User: The target is a bacterial HicB-like antitoxin domain-containing protein.

Target sequence: MKHYHINIFYSQEDEGYIADIPDLKYCSGFGLTEEEALQEVLKAKTAWLEAAEIEGKPIPEPRYKPVIYQIAS

Starting antibody Fv, numbered sequentially along each chain: VH: QVQLVQSGAEVKKPGASVKVSCKASGYTFTGSTIHWVRQAPGQGLEWMGYISPAYGLTSYHQNFKDRVTMTRDTSISTAYMELSRLRSDDTAVYYCAREGYLTITPTGLDIWGQGTTVTVSS VL: DIVMSQSPSSLSASVGDRVTITCKSSQSVYFRKNKKNYLAWYQQKPGKSPKLLIYWASTRASGVPDRFSGSGSGTDFTLTISSLQPEDFATYYCQQHKTGTTFGQGTKLEIK

Predicted structure:
């Protein structure tokens, strides 16, 4: 099983939380809570991988590495 | 031939439980989410929740959260919806429906089961 | 929950008429990340399961006649049938699927 990084953040534009899998192009979920967004992106991940398999497209390796920043005040 | 076939009609007494099955064929069962939607006589469509078969992830509407359990058996490509503590106003047709995808974006509920009539009478 | 309100609740029309059904959501159903309105329309005839007509607000599902069209964005959406046929008398539902799933209350389209 491949282990993909998941980003969850608030989107001012969508007025809610987005969960995104950077290694899977356009694989995102929306929710009014972080938990809801996570459930939606896991749903989207399943659909993404199935579509890639049916279309014969390669499954991307999980290469995304988050960078941890120290935010100055 | 993508289809969802549901179990047969049920007659129940108040306080009982009902478990409706939904067998998928013609597509990869674990690749798509199954939603449950009911319709009381003469009424509109009421979303109950979904199950994602790959992970067994569920999301229930708040009106059903304490009485509904959605499960699946991936070995026979079947989803289940169990509703407990039945009341007469639970009398309805219960549908399962598949969430469709085009590329990687959901399109809505593109395949529906035939419906299961559940009658709750004292 | 995002509330979906349809208008009208029922409507009578004749074969050949143009009809318009509206659907309004309490919050935007446009998902900017994916650039789609997560809004679908369904047709349901008595005793039958619903049938998907329109998804992403304006895209016709496969096999749906071109007299059916959808429009709108964000919170305000419209289903239009440009020239009613006898088989179009049914109940129509809108549905959002951006957060959870919510159906409108339905619009019953009757002959006459």
């Amino acid at each position: 099983m491949k282990h993909y990084h998941i980003n969850i953040f608030y989107s001012q534009e969508d007025e809610g939380y987005i969960a995104d899998i950077p290694d899977l192009k356009y694989c995102s979920g929306f929710g009014l809570t972080e938990e809801e967004a996570l459930q939606e992106v896991l749903k989207a991940k399943t659909a993404w991988l199935e579509a890639a398999e049916i279309e014969g497209k390669p499954i991307p390796e999980p290469r995304y590495k988050p960078v941890i920043y120290q935010i100055a005040s | 031939q993508v289809q969802l076939v549901q179990s047969g009609a049920e007659v129940k007494k108040p306080g009982a439980s009902v478990k409706v099955s939904c067998k998928a064929s013609g597509y990869t069962f674990t690749g798509s989410t199954i939603h449950w939607v009911r319709q009381a006589p003469g009424q509109g469509l009421e979303w109950m929740g979904y199950i994602s078969p790959a992970y067994g992830l569920t999301s229930y509407h708040q009106n059903f959260k304490d009485r509904v359990t959605m499960t699946r058996d991936t070995s026979i490509s079947t989803a289940y919806m169990e509703l407990s503590r039945l009341r007469s106003d639970d009398t309805a047709v219960y549908y399962c429906a598949r969430e469709g995808y085009l590329t990687i974006t959901p399109t809505g509920l593109d395949i529906w089961g035939q419906g299961t009539t559940v009658t709750v009478s004292s | 929950d995002i509330v979906m309100s349809q208008s009208p609740s029922s409507l009578s029309a004749s074969v050949g008429d143009r009809v318009t059904i509206t659907c309004k959501s309490s919050q935007s159903v446009y998902f900017r990340k994916n650039k789609k309105n997560y809004l679908a329309w369904y047709q349901q005839k008595p005793g039958k399961s619903p049938k998907l007509l329109i998804y992403w607000a304006s895209t016709r599902a496969s096999g749906v006649p071109d007299r059916f069209s959808g429009s709108g964005s964000g919170t305000d959406f419209t289903l239009t049938i440009s020239s009613l046929q006898p088989e179009d008398f049914a109940t129509y539902y809108c549905q959002q699927h951006k957060t959870g799933t919510t159906f409108g209350q339905g619009t019953k389209l009757e002959i006459k």

Advisor: All structures and outcomes here are computed predictions, not laboratory measurements.

User: What does VH p.Thr33Asp do?

Advisor: It is predicted to bind far worse than the start. VH Thr33 rests against Lys43 on a target helix. Aspartate might seem a natural partner for lysine, but the model cannot place this design reliably, so its contacts offer no explanation. Threonine stays.

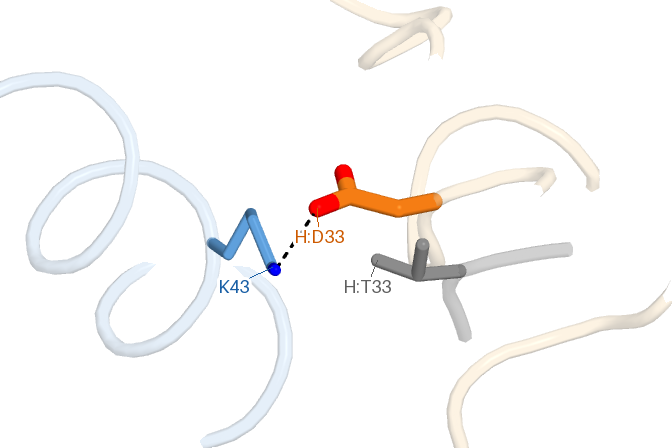
VH p.Thr33Asp beside target Lys43, with the old side chain gray, the new one orange and the target blue. Throughout, dashed lines are the polar contacts of just the one model drawn; the text counts only contacts that most of the models share.

User: What about VH p.Thr103Asp together with VH p.Ile104Tyr?

Advisor: Predicted affinity increases, making this the best design so far. In CDR-H3, Thr103 grazes target Ala51, whereas Asp103 has no stable partner. VH Tyr104 keeps isoleucine's contact with target Trp48 and trades Tyr26 for Ala51, while VL Lys33 stops leaning on target Ser28. Both substitutions carry forward, and neither can be credited alone.

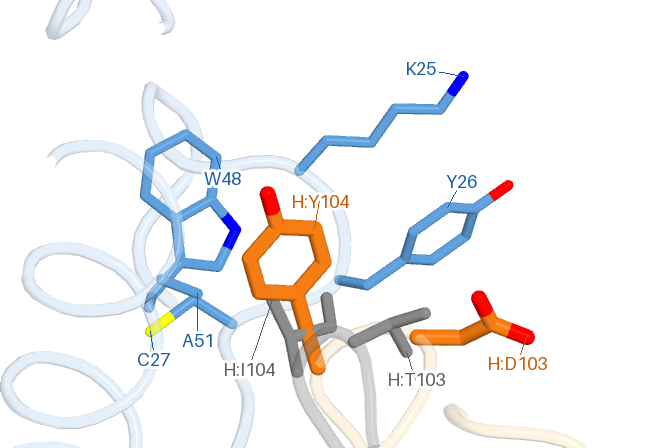
VH p.Thr103Asp and p.Ile104Tyr with target Tyr26, Trp48 and Ala51.

User: And VH p.Ala54Met?

Advisor: Predicted affinity is about that of the best design so far. Either side chain in this CDR-H2 position meets target Thr46, and methionine's length finds no further partner. Alanine stays.

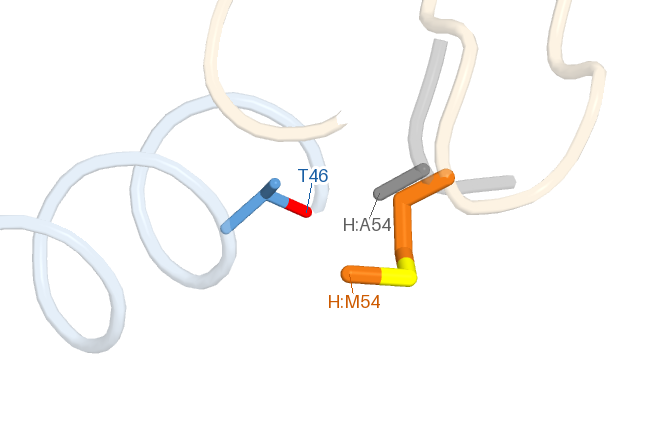
VH p.Ala54Met beside target Thr46.

User: How does VH p.Tyr104Trp fare?

Advisor: It is predicted to bind about as well. The larger ring keeps target Trp48 and Ala51 and also reaches Tyr26 and Ala52, but the broader contact brings no evident benefit, so it is not adopted.

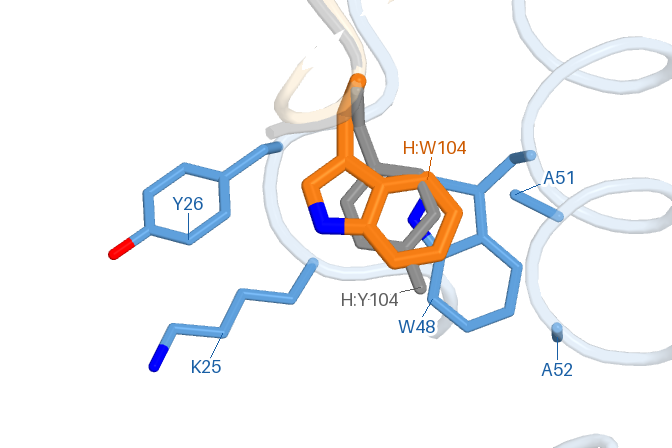
VH p.Tyr104Trp with target Tyr26, Trp48, Ala51 and Ala52.

User: And VH p.Tyr104Leu?

Advisor: By the model, it is about as likely to bind. Leucine lies against target Trp48, Ala51, Ala52 and Lys57, suggesting that a ring is dispensable. VH Asp103 gains a backbone hydrogen bond to target Glu55, though their negative charges come close. VL Lys33 settles against target Asp20, while VL Thr99 loses target Leu32 and Glu36. These changes may cancel, and leucine is not kept.

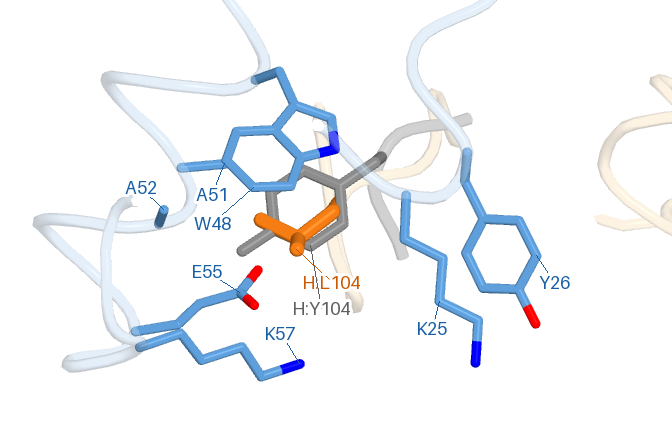
VH p.Tyr104Leu with target Trp48, Ala51, Ala52, Glu55 and Lys57.

User: What about VH p.Tyr104Gly?

Advisor: This design is predicted to bind better and becomes the best design so far. Glycine gives up tyrosine's packing and only skims target Tyr26, Ala44 and Trp48. Elsewhere, VH Tyr101 gains contact with target Ala44, VH Leu57 with target Gln39, and VL Lys33 with target Asp20. VH Ala54 loses target Thr46, and VL Thr99 loses target Phe30 and Glu36. Since tyrosine, tryptophan and leucine perform alike, removing bulk or adding flexibility may let CDR-H3 sit better against the helix.

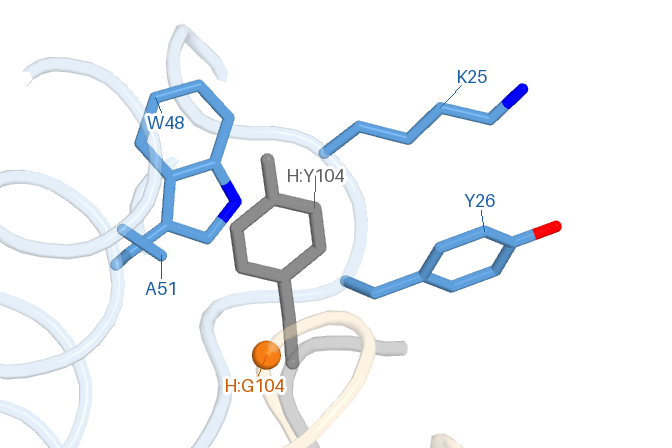
VH p.Tyr104Gly with target Tyr26, Trp48 and Ala51.

User: What does VL p.Lys33Arg do?

Advisor: Predicted affinity hardly moves. In CDR-L1, both residues lie against target Ile18 and Asp20, form a salt bridge with Asp20 and hydrogen-bond to Ser28. Either long, positive side chain seems to serve, and lysine stays.

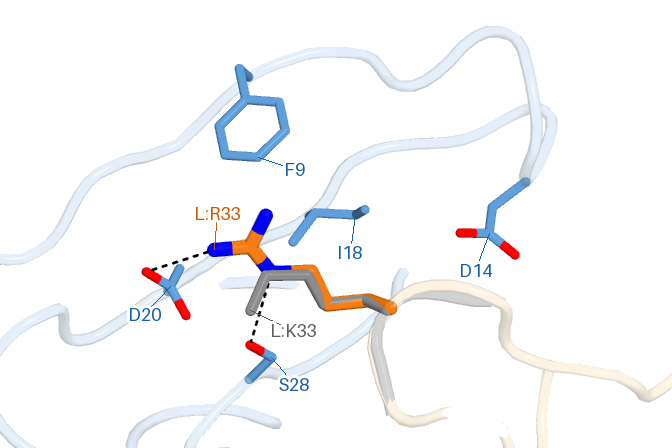
VL p.Lys33Arg with target Ile18, Asp20 and Ser28.

User: And VH p.Tyr55Thr?

Advisor: The design is less likely to bind, by the model. Tyr55 in CDR-H2 rests on target Leu42 and hydrogen-bonds to target Lys45. Threonine makes no lasting contact, probably because it is too short to reach the helix. Tyrosine is retained.

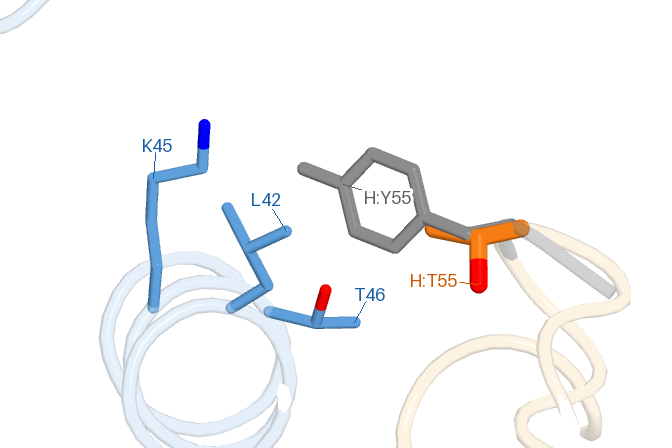
VH p.Tyr55Thr with target Leu42, Lys45 and Thr46.

User: How about VH p.Thr30Leu?

Advisor: It is predicted to bind much the same. Both residues merely brush target Thr46, so this CDR-H1 position seems to offer little for a larger hydrophobic group to cover. Threonine stays.

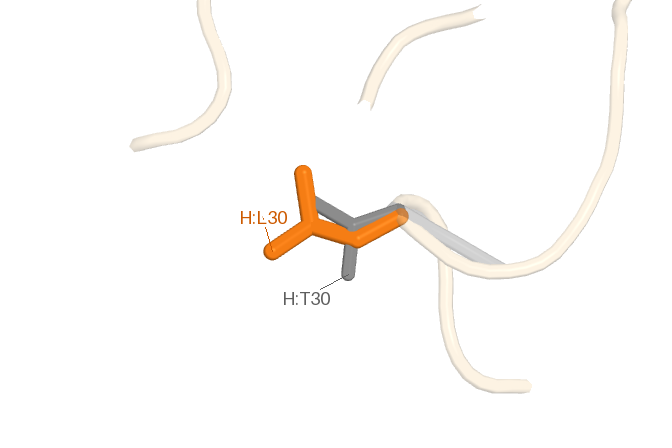
Close-up of VH p.Thr30Leu, with no target residue near enough to draw.

User: What happens with VL p.Lys98Glu?

Advisor: Predicted affinity decreases sharply. Lys98 in CDR-L3 forms a salt bridge with target Asp14 and lies against target Phe30. Glutamate keeps the Phe30 contact but puts a negative charge beside Asp14, probably turning attraction into repulsion. New packing between VL Arg32 and target Asp14 does not compensate, so lysine remains.

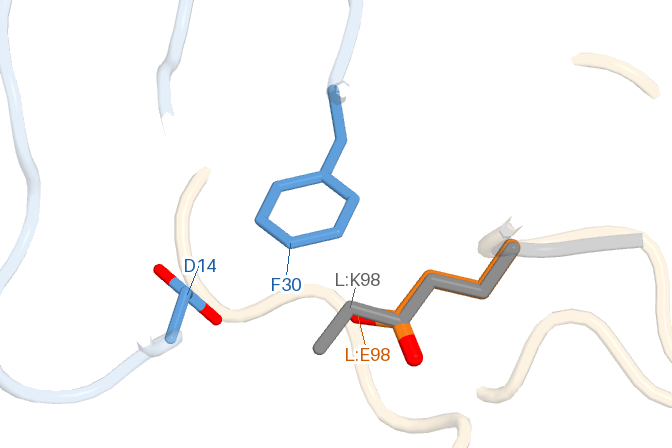
VL p.Lys98Glu with target Asp14 and Phe30.

User: And VH p.Gly31Ser?

Advisor: The model finds it about as likely to bind. Glycine grazes target Thr46, Ala47 and Glu50. Serine makes a backbone hydrogen bond to Thr46 and both touches and hydrogen-bonds to Glu50, while VH Tyr55 gains target Thr46. The new bonds may only repay the cost of displacing water. Glycine stays.

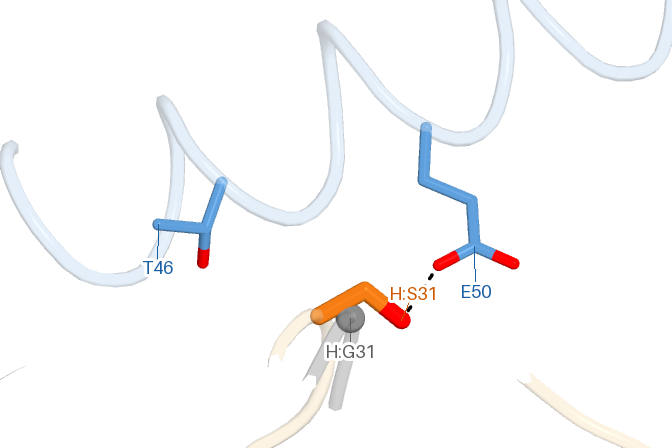
VH p.Gly31Ser with target Thr46 and Glu50.

User: What does VL p.Thr99Tyr do?

Advisor: Predicted affinity stays about level. Tyrosine keeps threonine's contact with target Leu32 and adds Phe30, and VL Lys33 gains a backbone hydrogen bond to target Asp14. The contacts do not explain why this brings no gain. Threonine is kept.

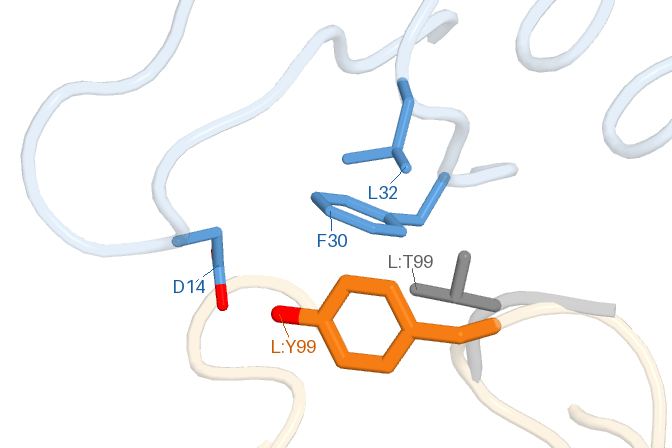
VL p.Thr99Tyr with target Asp14, Phe30 and Leu32.

User: How about VH p.Leu102Ser?

Advisor: It is predicted to bind about equally well. Neither residue engages the target consistently, which may explain the tolerance. VL Arg32 loses its salt bridge to target Glu13 at no apparent cost. Leucine stays.

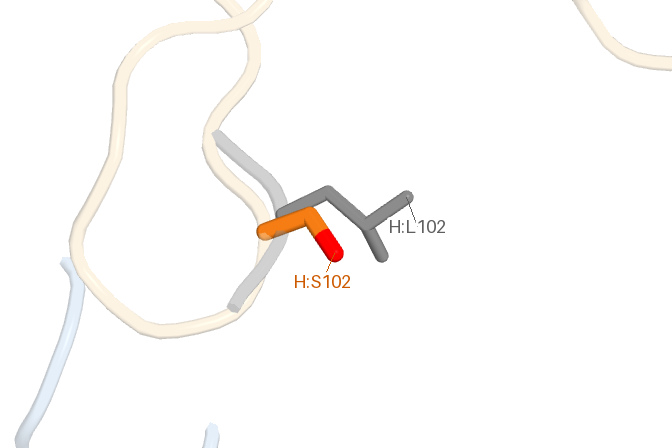
Close-up of VH p.Leu102Ser, with no target residue near enough to draw.

User: And VL p.Phe31Tyr?

Advisor: There is little change in predicted affinity. Phe31 in CDR-L1 covers target Asp14 and the strand residues Ile18, Ser28, Gly29 and Phe30. Tyrosine exchanges packing against Ser28 and Gly29 for a hydrogen bond to Ser28, which also bonds to VL Asn34. It looks like an even trade, and phenylalanine remains.

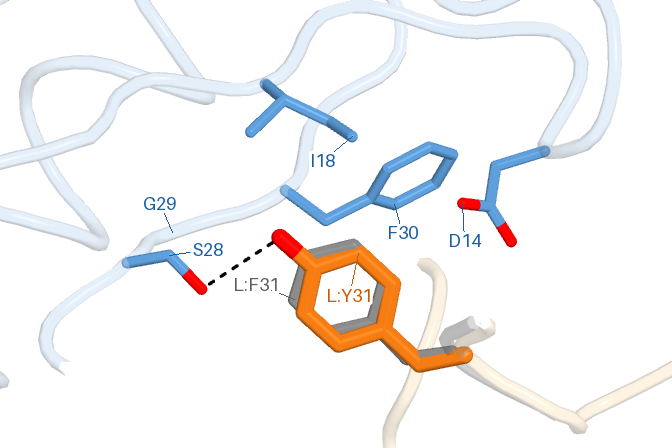
VL p.Phe31Tyr with target Asp14, Ile18, Ser28, Gly29 and Phe30.

User: What about VH p.Glu99Phe?

Advisor: By the model, it is far less likely to bind. Glu99 in CDR-H3 forms a salt bridge with target Lys43, whereas uncharged phenylalanine finds no stable partner. VH Tyr50, Leu57 and Thr58 also lose their links to target Glu40, Leu42 and Gln39, respectively. The charge pair may hold VH against the helix, or the bulky ring may disturb the fit. Glutamate stays.

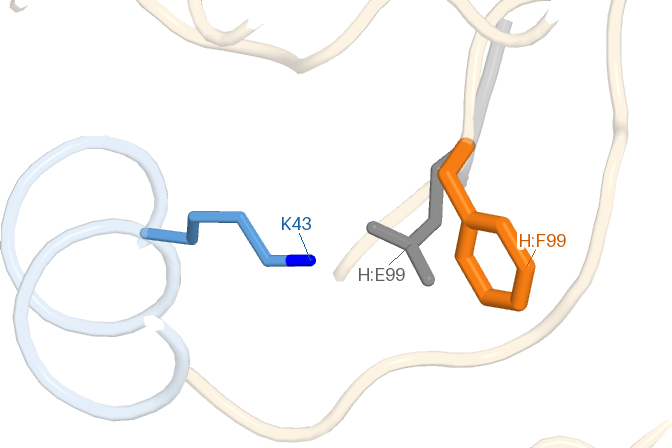
VH p.Glu99Phe beside target Lys43.

User: How does VL p.Arg32Ser fare?

Advisor: Predicted affinity increases, and this becomes the best design so far. Serine loses arginine's salt bridge to target Glu13 but still touches that residue and keeps the backbone hydrogen bond to target Asp14. It adds another hydrogen bond to Asp14, and VL Lys33 now rests against target Ser28. A short hydroxyl side chain may fit this acidic loop better than a long, flexible one.

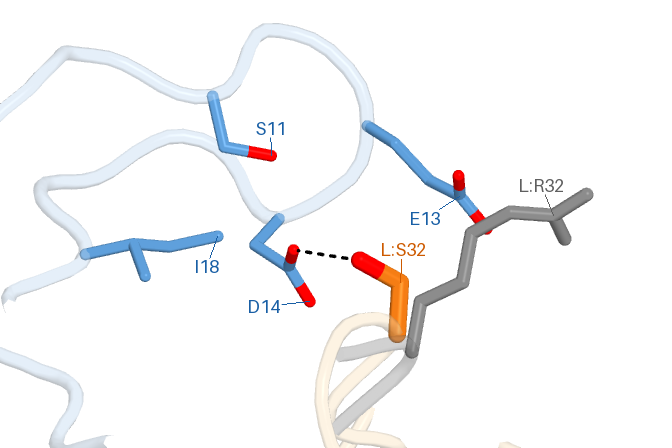
VL p.Arg32Ser with target Ser11, Glu13, Asp14 and Ile18.

User: And VL p.Tyr30Arg?

Advisor: It is predicted to bind about as well as the best design so far. Tyrosine only skims target Glu13 and Asp14. Arginine forms a salt bridge with Glu13, but VL Lys33 loses its packing against target Ser28. Pairing with Glu13 again seems to matter little, and tyrosine stays.

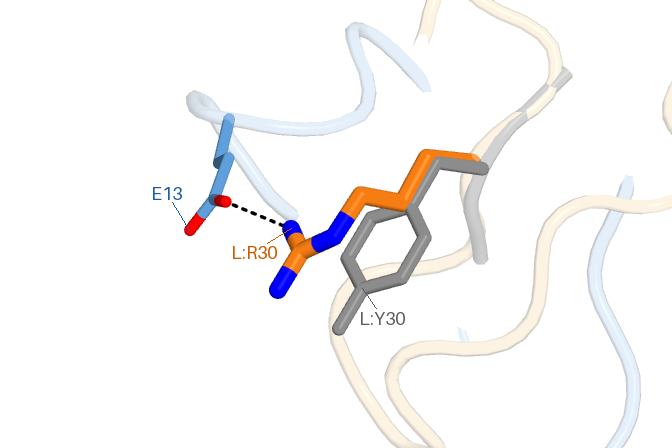
VL p.Tyr30Arg beside target Glu13.

User: Which design is best overall?

Advisor: The one carrying VH p.Thr103Asp, VH p.Ile104Gly and VL p.Arg32Ser. It is predicted to bind far better than the start, and its interface is modelled with confidence.

Its sequence: VH: QVQLVQSGAEVKKPGASVKVSCKASGYTFTGSTIHWVRQAPGQGLEWMGYISPAYGLTSYHQNFKDRVTMTRDTSISTAYMELSRLRSDDTAVYYCAREGYLDGTPTGLDIWGQGTTVTVSS VL: DIVMSQSPSSLSASVGDRVTITCKSSQSVYFSKNKKNYLAWYQQKPGKSPKLLIYWASTRASGVPDRFSGSGSGTDFTLTISSLQPEDFATYYCQQHKTGTTFGQGTKLEIK

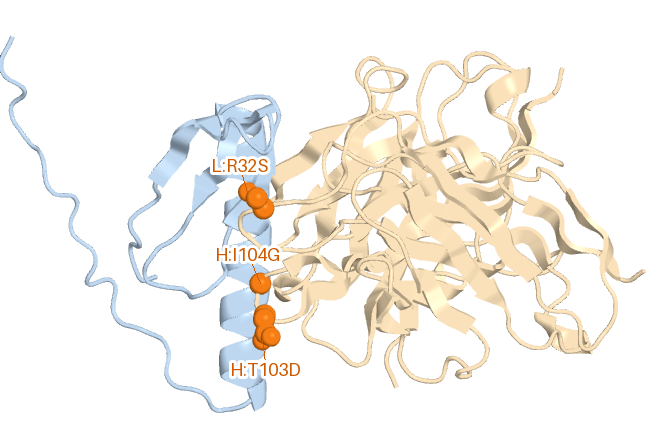
The whole final complex, with the target pale blue, the binder pale orange and side chains that differ from the start as orange spheres.

User: What does this target want from a binder?

Advisor: Along the target helix, the predictions favor surrounding Lys43 with acidic VH Glu99, small neutral VH Thr33, and the rings of VH Tyr50 and Tyr101. VH Leu57 and Thr58 meet the helix around target Gln39, and VH Thr28 bonds to target Glu50. Tyrosine is favored over threonine at VH 55, although it is not among the final design's main contacts. At VH 104, alongside VH Asp103, glycine is favored over bulky residues.

On the target's strands and acidic loop, the predictions favor an aromatic ring at VL 31, small polar serine at VL 32, lysine or arginine at VL 33 facing target Asp20, and lysine at VL 98 facing target Asp14.

They argue against an acid at VH 33 or VL 98, and against a hydrophobic ring at VH 99. Extra bulk or contacts at VH 30, 31 and 54 or VL 30 and 99 leave predicted affinity about unchanged.